Mutations in a minibinder designed against a rhodanese-like protein

The target is a rhodanese-like domain-containing protein from Desulfobacteraceae, and the sequence used may be one domain of it. Its site is a mixed surface of helices and loops, with aromatic and aliphatic side chains among mostly acidic charged ones. All structures and binding outcomes described here are computed, and none has been measured.

Target sequence: MADWSPEARLTLESGENIAISLGEAREAFLSKEGVFLDARSSELYEGGHIRGARNLPWQAVDEHFDAVMADIPKDRLVIAYCDGEACALSKDLAIELLFRGYENVRVLINGWSIWQENQLPVAKGSQPEALQAN

Starting binder sequence: MSEEEAEEIEEELEPIFDEHYSIYRPLKREYFRLKRLQRRFRASGEENSPEAQRVEMMMEVLEEMLSVLEREMLIELAEIRRLKRERKRRRRR

Structure prediction before any mutation:
């Protein structure tokens, strides 16, 4: 788990690579095919998140999973992200999703940072679609 | 591999994965409980107390157990997913 680098692909022990590029993530966002899941704390999420993303904090995943994921089919594309070099939260969340039977799970490495750097749509507050969307 | 053999292997692997997951979840829950306790020790300046040291040691043991179990579960899951994909392709053809 300490072998992570920002440029490394997220390859599961099985050899399956679950990393998604920013370009693919942007395409999934624009087409509304992807459900974005913010693995960070609710405090960080409320300070800013990908527009439409749901907050599913890794460290409280057992408490919130059913409420956050109830209406998402198992075959829906879900994209987990976190922030900074510590993408461990997004990989951890992605693994939990895989264990719970979600079939199409990807991770956007450095997702919050790279999303902001590319000036893609964001929101603030506790709701996915903030009142003052950017 | 025949479709019948793939289905039998998948049916044998799913219960094994489920059993491993049933062990994994309580261990992970305990790890998070200890992590929250560790944060409280740090916030109160007690991160070097004997109690905090015991929590850290327990977390290290849990990290090792979770790492091993996670790896086993990911291998099992990848094989289950591969077999399901092979069955879908053969039915469509």
């Amino acid at each position: 788990m300490a072998d992570w680098s920002p440029e490394a692909r997220l390859t599961l022990e099985s050899g399956e690579n679950i990393a998604i590029s920013l370009g693919e993530a942007r395409e999934a966002f624009l087409s509304k095919e992807g459900v974005f899941l913010d693995a960070r704390s609710s405090e960080l999420y409320e300070g800013g998140h990908i527009r439409g993303a749901r907050n599913l904090p890794w460290q409280a995943v057992d408490e919130h999973f059913d409420a956050v994921m109830a209406d998402i089919p198992k075959d829906r594309l879900v994209i987990a992200y976190c922030d900074g070099e510590a993408c461990a939260l997004s990989k951890d969340l992605a693994i939990e999703l895989l264990f719970r039977g979600y079939e199409n799970v990807r991770v956007l490495i450095n997702g919050w940072s790279i999303w902001q750097e590319n000036q893609l749509p964001v929101a603030k507050g506790s709701q996915p679609e903030a009142l003052q969307a950017n | 591999m025949s479709e019948e053999e793939a289905e039998e292997i998948e049916e044998e692997l799913e219960p094994i994965f489920d059993e491993h997951y049933s062990i994994y979840r309580p261990l992970k829950r305990e790890y998070f409980r200890l992590k929250r306790l560790q944060r409280r020790f740090r916030a109160s300046g007690e991160e070097n107390s004997p109690e905090a040291q015991r929590v850290e040691m327990m977390m290290e043991v849990l990290e090792e157990m979770l790492s091993v179990l996670e790896r086993e579960m990911l291998i099992e899951l990848a094989e289950i997913r591969r077999l399901k994909r092979e069955r879908k392709r053969r039915r469509r053809r």

The 93-residue binder meets the target with two helices. Helix 1 runs past target Trp58, Gln59, Asp62, Glu96, Phe99 and Arg100, while helix 2 faces target Leu12, Glu13, Glu16, Asp92, Ile95, Leu98, Phe99 and Glu103. In each round, mutations are made in the best binder so far, called the working design, and the variant is compared with it.

Round 1 makes Arg29Lys + Leu77Asn, and the variant ranks higher. On helix 1, Lys29 keeps the salt bridge that arginine made with target Asp62. On helix 2, Leu77 only packs against target Leu98, whereas Asn77 hydrogen bonds to that residue's backbone and lies against both Leu98 and Phe99. Binder Lys88 also gains a salt bridge to target Glu103. An amide that satisfies a backbone group is a plausible source of the gain, although the two mutations are not tested apart. Both enter the working design.

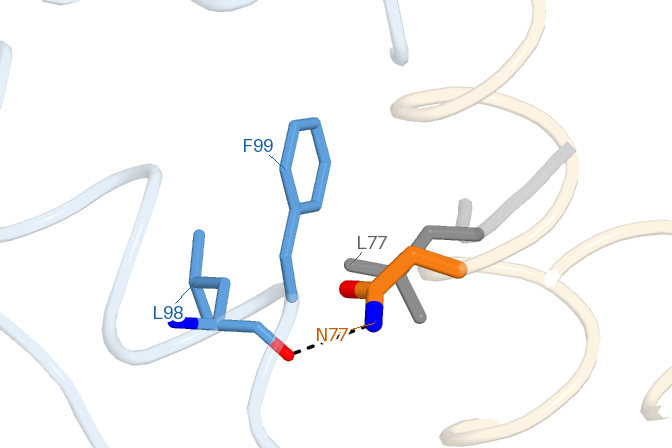
Leu77Asn beside target Leu98 and Phe99, with the old side chain gray, the new one orange and target residues blue, as in all close-ups. In every panel, a dashed line is a polar contact in that particular model; the discussion ignores those that don't recur across predictions.

In round 2, Phe17Leu on helix 1 is expected to reduce affinity. Phe17 rests against target Phe99, but the smaller leucine finds no lasting contact, and binder Asn77 loses its touch on Phe99 as well. This suggests that the reach and flat face of an aromatic ring matter here, beyond hydrophobicity alone. Phe17 stays.

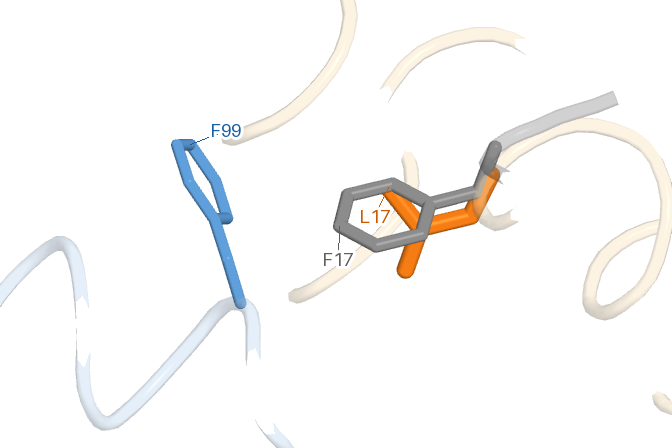
Phe17Leu next to target Phe99.

Round 3 combines Phe32Tyr + Arg39Asn, both on helix 1, and ranks worse. Like the phenylalanine, Tyr32 lies against target Trp58, but it also reaches Leu89 and hydrogen bonds to Asp92. Asn39 gives up a marginal contact with target Gln59. Elsewhere, hydrogen bonds from binder Tyr21 to target Arg100 and from binder Asn77 to the Leu98 backbone disappear, and binder Glu70 comes near the like-charged target Asp92. The new hydroxyl bond may come at the price of a shifted pose, and neither mutation is kept.

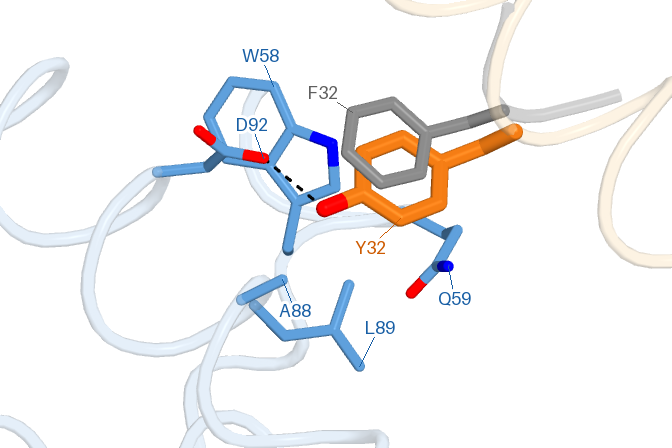
Phe32Tyr among target Trp58, Gln59, Leu89 and Asp92, with the old binder superposed on the new pose.

With Phe17Glu + Leu74Lys in round 4, predicted affinity is far lower. Phe17 normally contacts target Phe99, and Leu74 on helix 2 sits against target Leu12, Glu13, Ile95 and Phe99. The variant cannot be placed reliably on the target, so its contacts are unknown. Putting two charges against a largely nonpolar patch probably disrupts the core of the interface, though the share of each is unresolved. The pair is discarded.

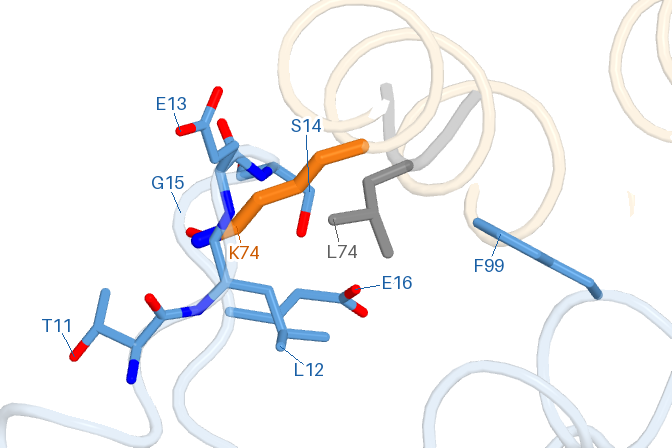
Leu74Lys near target Leu12, Glu13 and Phe99, with the variant superposed on the earlier design's pose.

Round 5 tests Glu70Lys on helix 2, which is expected to enhance affinity. Glu70 only grazes target Phe99. Lys70 forms a salt bridge with target Asp92 and lays its hydrocarbon stem along Ile95 and Phe99. Salt bridges on helix 1 also rearrange: binder Lys28 gains them to target Asp62 and Glu96, while binder Lys29 and Arg25 each lose one. Removing a carboxylate from this acidic neighborhood probably helps, and the new bridge may add to that. Lys70 is carried forward.

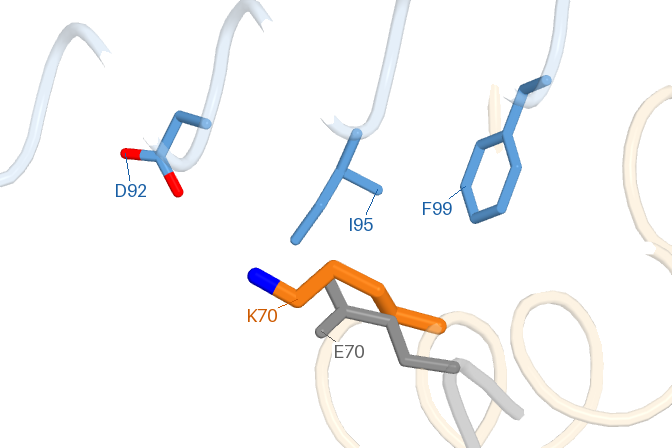
Glu70Lys with target Asp92, Ile95 and Phe99.

In round 6, Lys28Arg + Leu74Ile ranks better. Arg28 has the same partners as the lysine, lying on target Trp58 and bridging to Asp62 and Glu96, close to the like-charged Arg100. Ile74 retains the leucine's contacts with target Glu13, Ile95 and Phe99 and adds Leu12, while binder Ile75 now meets Glu13. The broad guanidinium group may suit an indole flanked by acids, or the branched isoleucine may fit the nonpolar patch more closely, but the round cannot distinguish these. Both mutations join the working design.

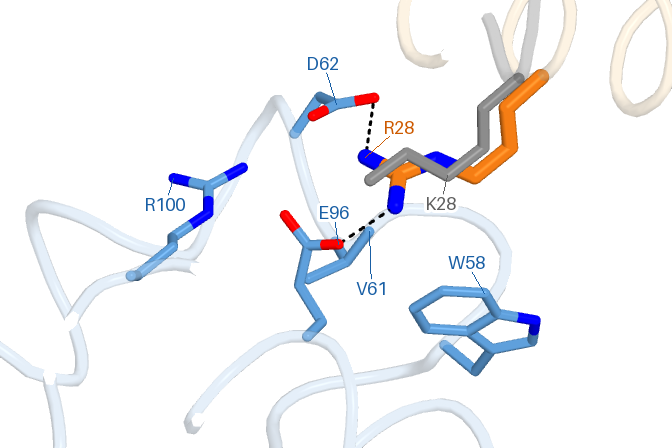
Lys28Arg among target Trp58, Asp62, Glu96 and Arg100.

Round 7, Phe32His + Arg39Asn, leaves the ranking about the same. His32 preserves the phenylalanine's packing on target Trp58 and Gln59 and adds a hydrogen bond to Trp58. Asn39 only brushes Gln59, to which Arg39 hydrogen bonds, and binder Lys35 loses contact with it too. A smaller, polar ring seems acceptable at position 32, but the pair is not adopted.

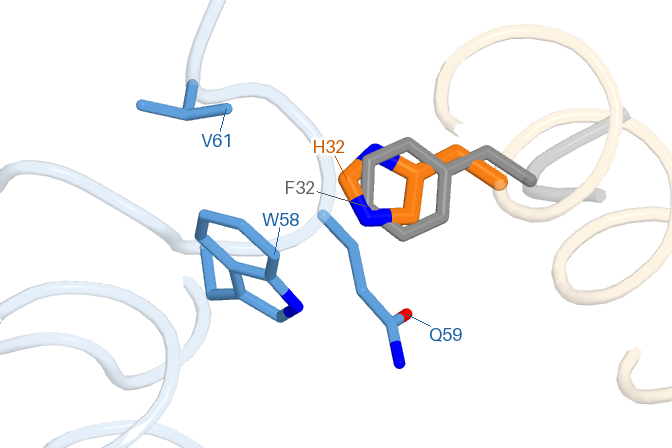
Phe32His beside target Trp58, Gln59 and Val61.

Round 8 takes Arg39Asn alone, and predicted affinity is essentially unchanged. The hydrogen bond to target Gln59 is lost, as is the contact from binder Lys35, so these peripheral interactions appear to contribute little. This also points to Tyr32 as the likelier cause of the drop in round 3, although the working design has changed since then. Arg39 is retained.

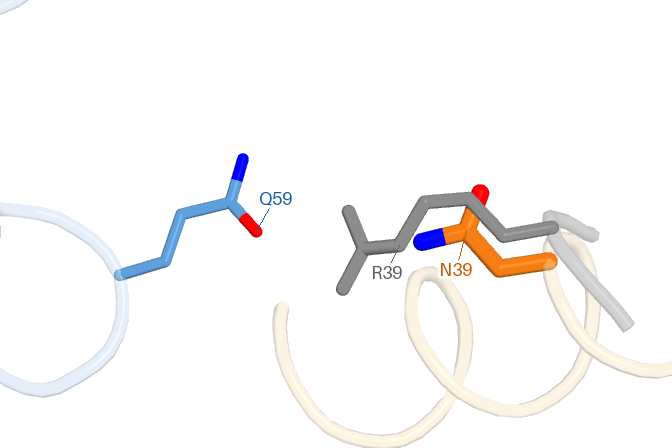
Arg39Asn near target Gln59.

Glu56Ala, in round 9, ranks level with the working design. Neither side chain at this helix 2 position makes a stable contact with the target, and the charge is probably too distant to matter. The mutation is not kept.

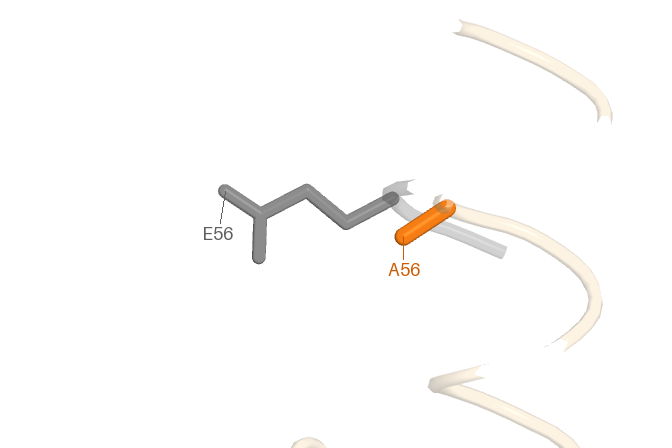
Glu56Ala, with no target residue close enough to be drawn.

In round 10, Ile75Pro is expected to have little effect on affinity. Proline touches target Glu13 just as isoleucine does, while binder Arg71 loses its contact there. Proline lacks a backbone amide hydrogen and usually strains a helix, so the neutral prediction is no reason to choose it. Ile75 remains.

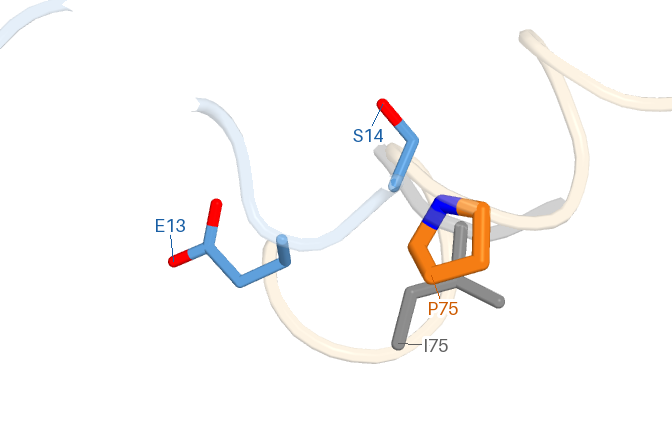
Ile75Pro beside target Glu13 and Ser14.

Round 11 tries Gln53Arg + Ile75Pro and ranks about the same. Position 53 on helix 2 stays clear of the target with either side chain, and Pro75 again meets target Glu13. Positive charge added away from the site brings no evident benefit, and the working design stands.

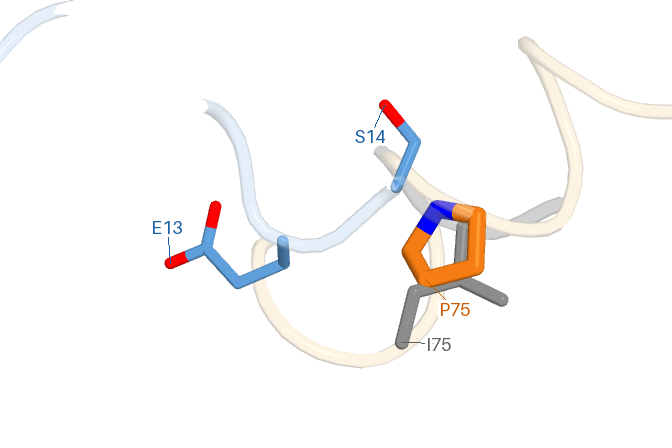
Ile75Pro in the double mutant, with target Glu13 and Ser14.

For Lys35Ala + Glu60Arg in round 12, predicted affinity is again similar. Shortening Lys35 on helix 1 removes its contact with target Gln59, and position 60 on helix 2 engages the target neither before nor after. This fits a minor role for the Gln59 edge of the site. Neither mutation is adopted.

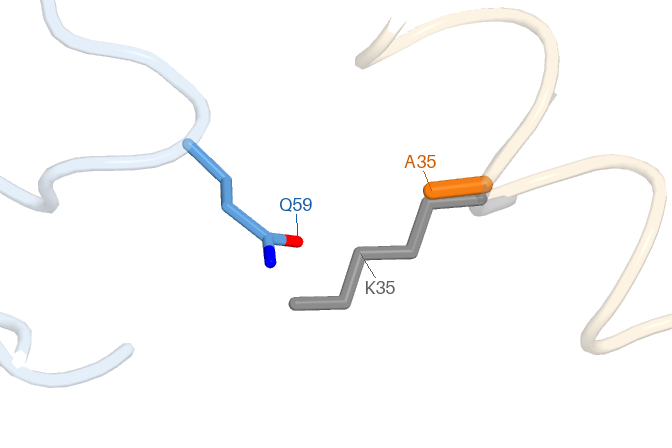
Lys35Ala near target Gln59.

Round 13 introduces Arg28Leu + Lys29Ser, with no clear change in rank. Leu28 still covers target Trp58 but forfeits the salt bridges to Asp62 and Glu96, while also removing the charge near Arg100. Ser29 drops a faint contact with Asp62, and binder Phe32 gains one with target Val61. Lost attraction may be offset by relieved repulsion and added packing, so covering Trp58 may matter more than the charge at position 28. Arg28 and Lys29 stay.

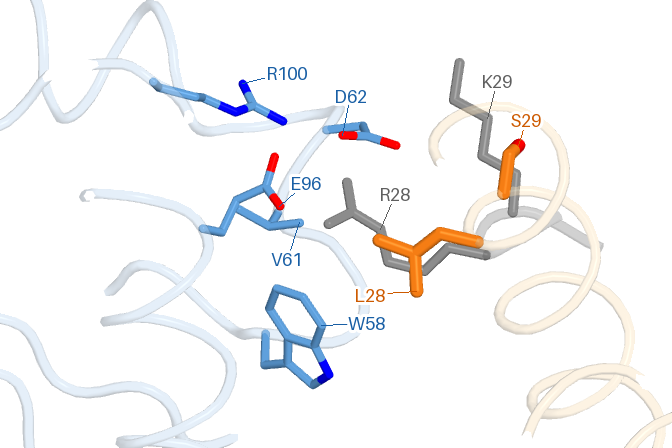
Arg28Leu + Lys29Ser with target Trp58, Val61, Asp62, Glu96 and Arg100.

In round 14, Tyr21His on helix 1 ranks neither higher nor lower. Tyr21 hydrogen bonds to target Glu96 and Arg100 and packs against Glu96 and Phe99. His21 keeps the bond to Glu96 and the contact with Phe99, which is apparently enough, even though binder Arg25, Lys35 and Lys70 each lose an interaction. Tyr21 is retained.

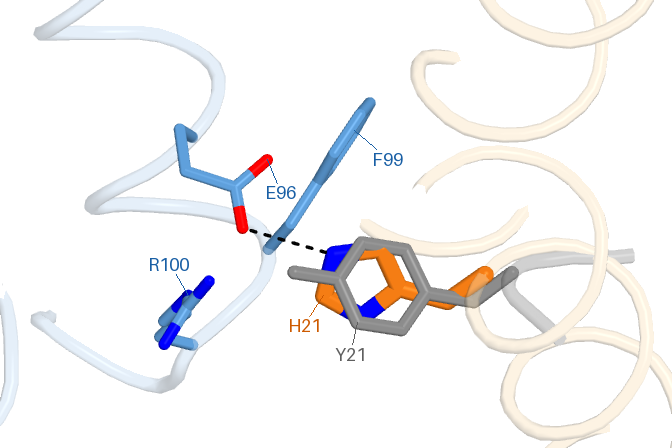
Tyr21His with target Glu96, Phe99 and Arg100.

Round 15, Arg25His + Lys70Leu, gives comparable predicted affinity. His25 replaces a salt bridge to target Asp62 with a hydrogen bond and removes a positive charge near target Arg100, though binder Tyr21 loses its bond to that arginine. Leu70 keeps contact with target Phe99 but not with Asp92 or Ile95. Unless His25 compensates, the gain in round 5 may owe more to removing glutamate than to forming a salt bridge. The pair is not carried forward.

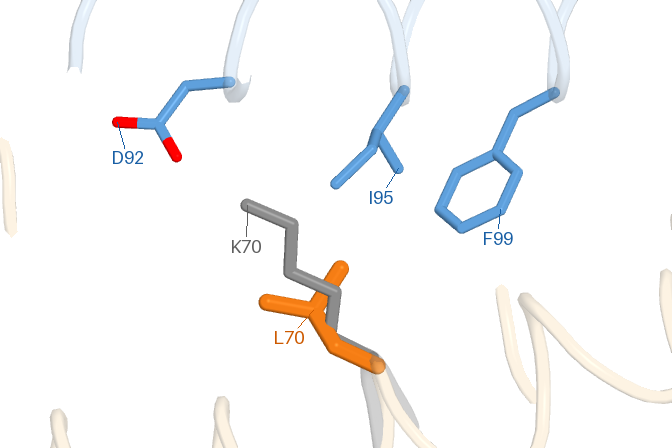
Lys70Leu with target Asp92, Ile95 and Phe99.

Phe32Leu + Arg71Leu, in round 16, also ranks much like the working design. Leu32 holds on to target Trp58 but not Gln59, and Leu71 on helix 2 contacts target Glu13 as the arginine does. Binder Lys35 and Arg39 release Gln59, whose backbone now hydrogen bonds to binder Arg36, and binder Ile75 leaves Glu13. Neither a ring at 32 nor a charge at 71 seems essential, and the working design is unchanged.

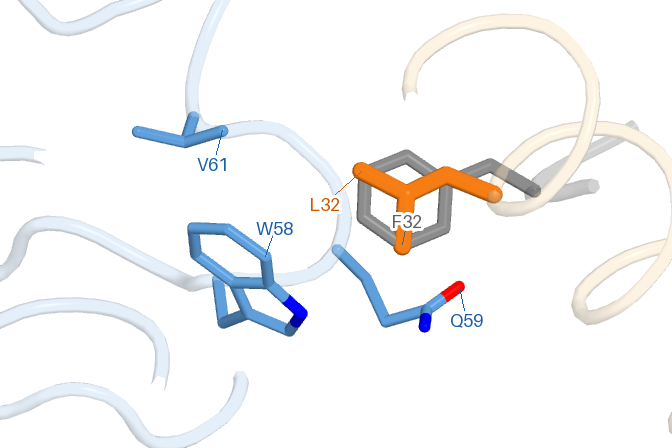
Phe32Leu beside target Trp58, Gln59 and Val61.

The best design overall is the one from round 6, carrying Lys28Arg + Arg29Lys + Glu70Lys + Leu74Ile + Leu77Asn. It ranks far higher than the starting binder, and its interface is predicted with confidence.

Final binder sequence: MSEEEAEEIEEELEPIFDEHYSIYRPLRKEYFRLKRLQRRFRASGEENSPEAQRVEMMMEVLEEMLSVLKREMIIENAEIRRLKRERKRRRRR

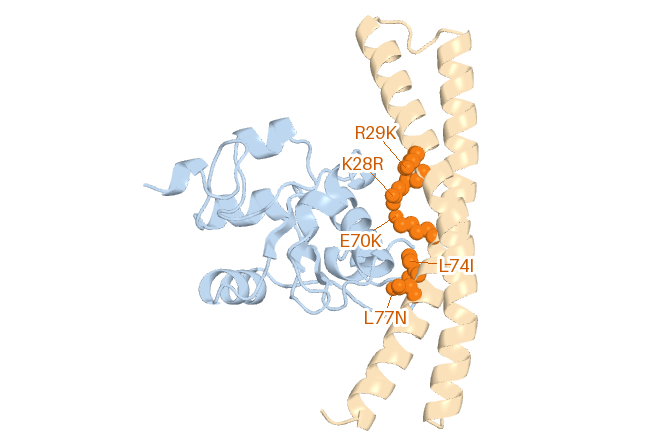
The final complex, with the target pale blue, the binder pale orange and the side chains that differ from the start as orange spheres.

The predictions favor a binder that encloses target Phe99 and the neighboring Leu12, Ile95 and Leu98. In the best design, binder Phe17, Tyr21, Lys70, Met73, Ile74 and Asn77 do this. The preferred side chains are an aromatic at 17, a hydrogen-bonding ring at 21, a branched hydrophobe at 74 and, with less certainty, an amide at 77 that reaches the target Leu98 backbone. Position 70 does better with lysine than glutamate, and leucine appears tolerated. Binder positions 28 and 32 cover target Trp58 and accept some variety, with arginine or leucine at 28 and phenylalanine, histidine or leucine at 32.

Basic binder residues at 25, 28, 81 and 88 complement the target's acidic rim, although the salt bridges from 25 and 28 appear replaceable and those from 81 and 88 are untested. Contacts with target Gln59 and mutations away from the site make little predicted difference. The predictions argue against shrinking Phe17 to leucine, placing charges at 17 and 74 together, leaving an acid at 70 near target Asp92 and, tentatively, using tyrosine at 32.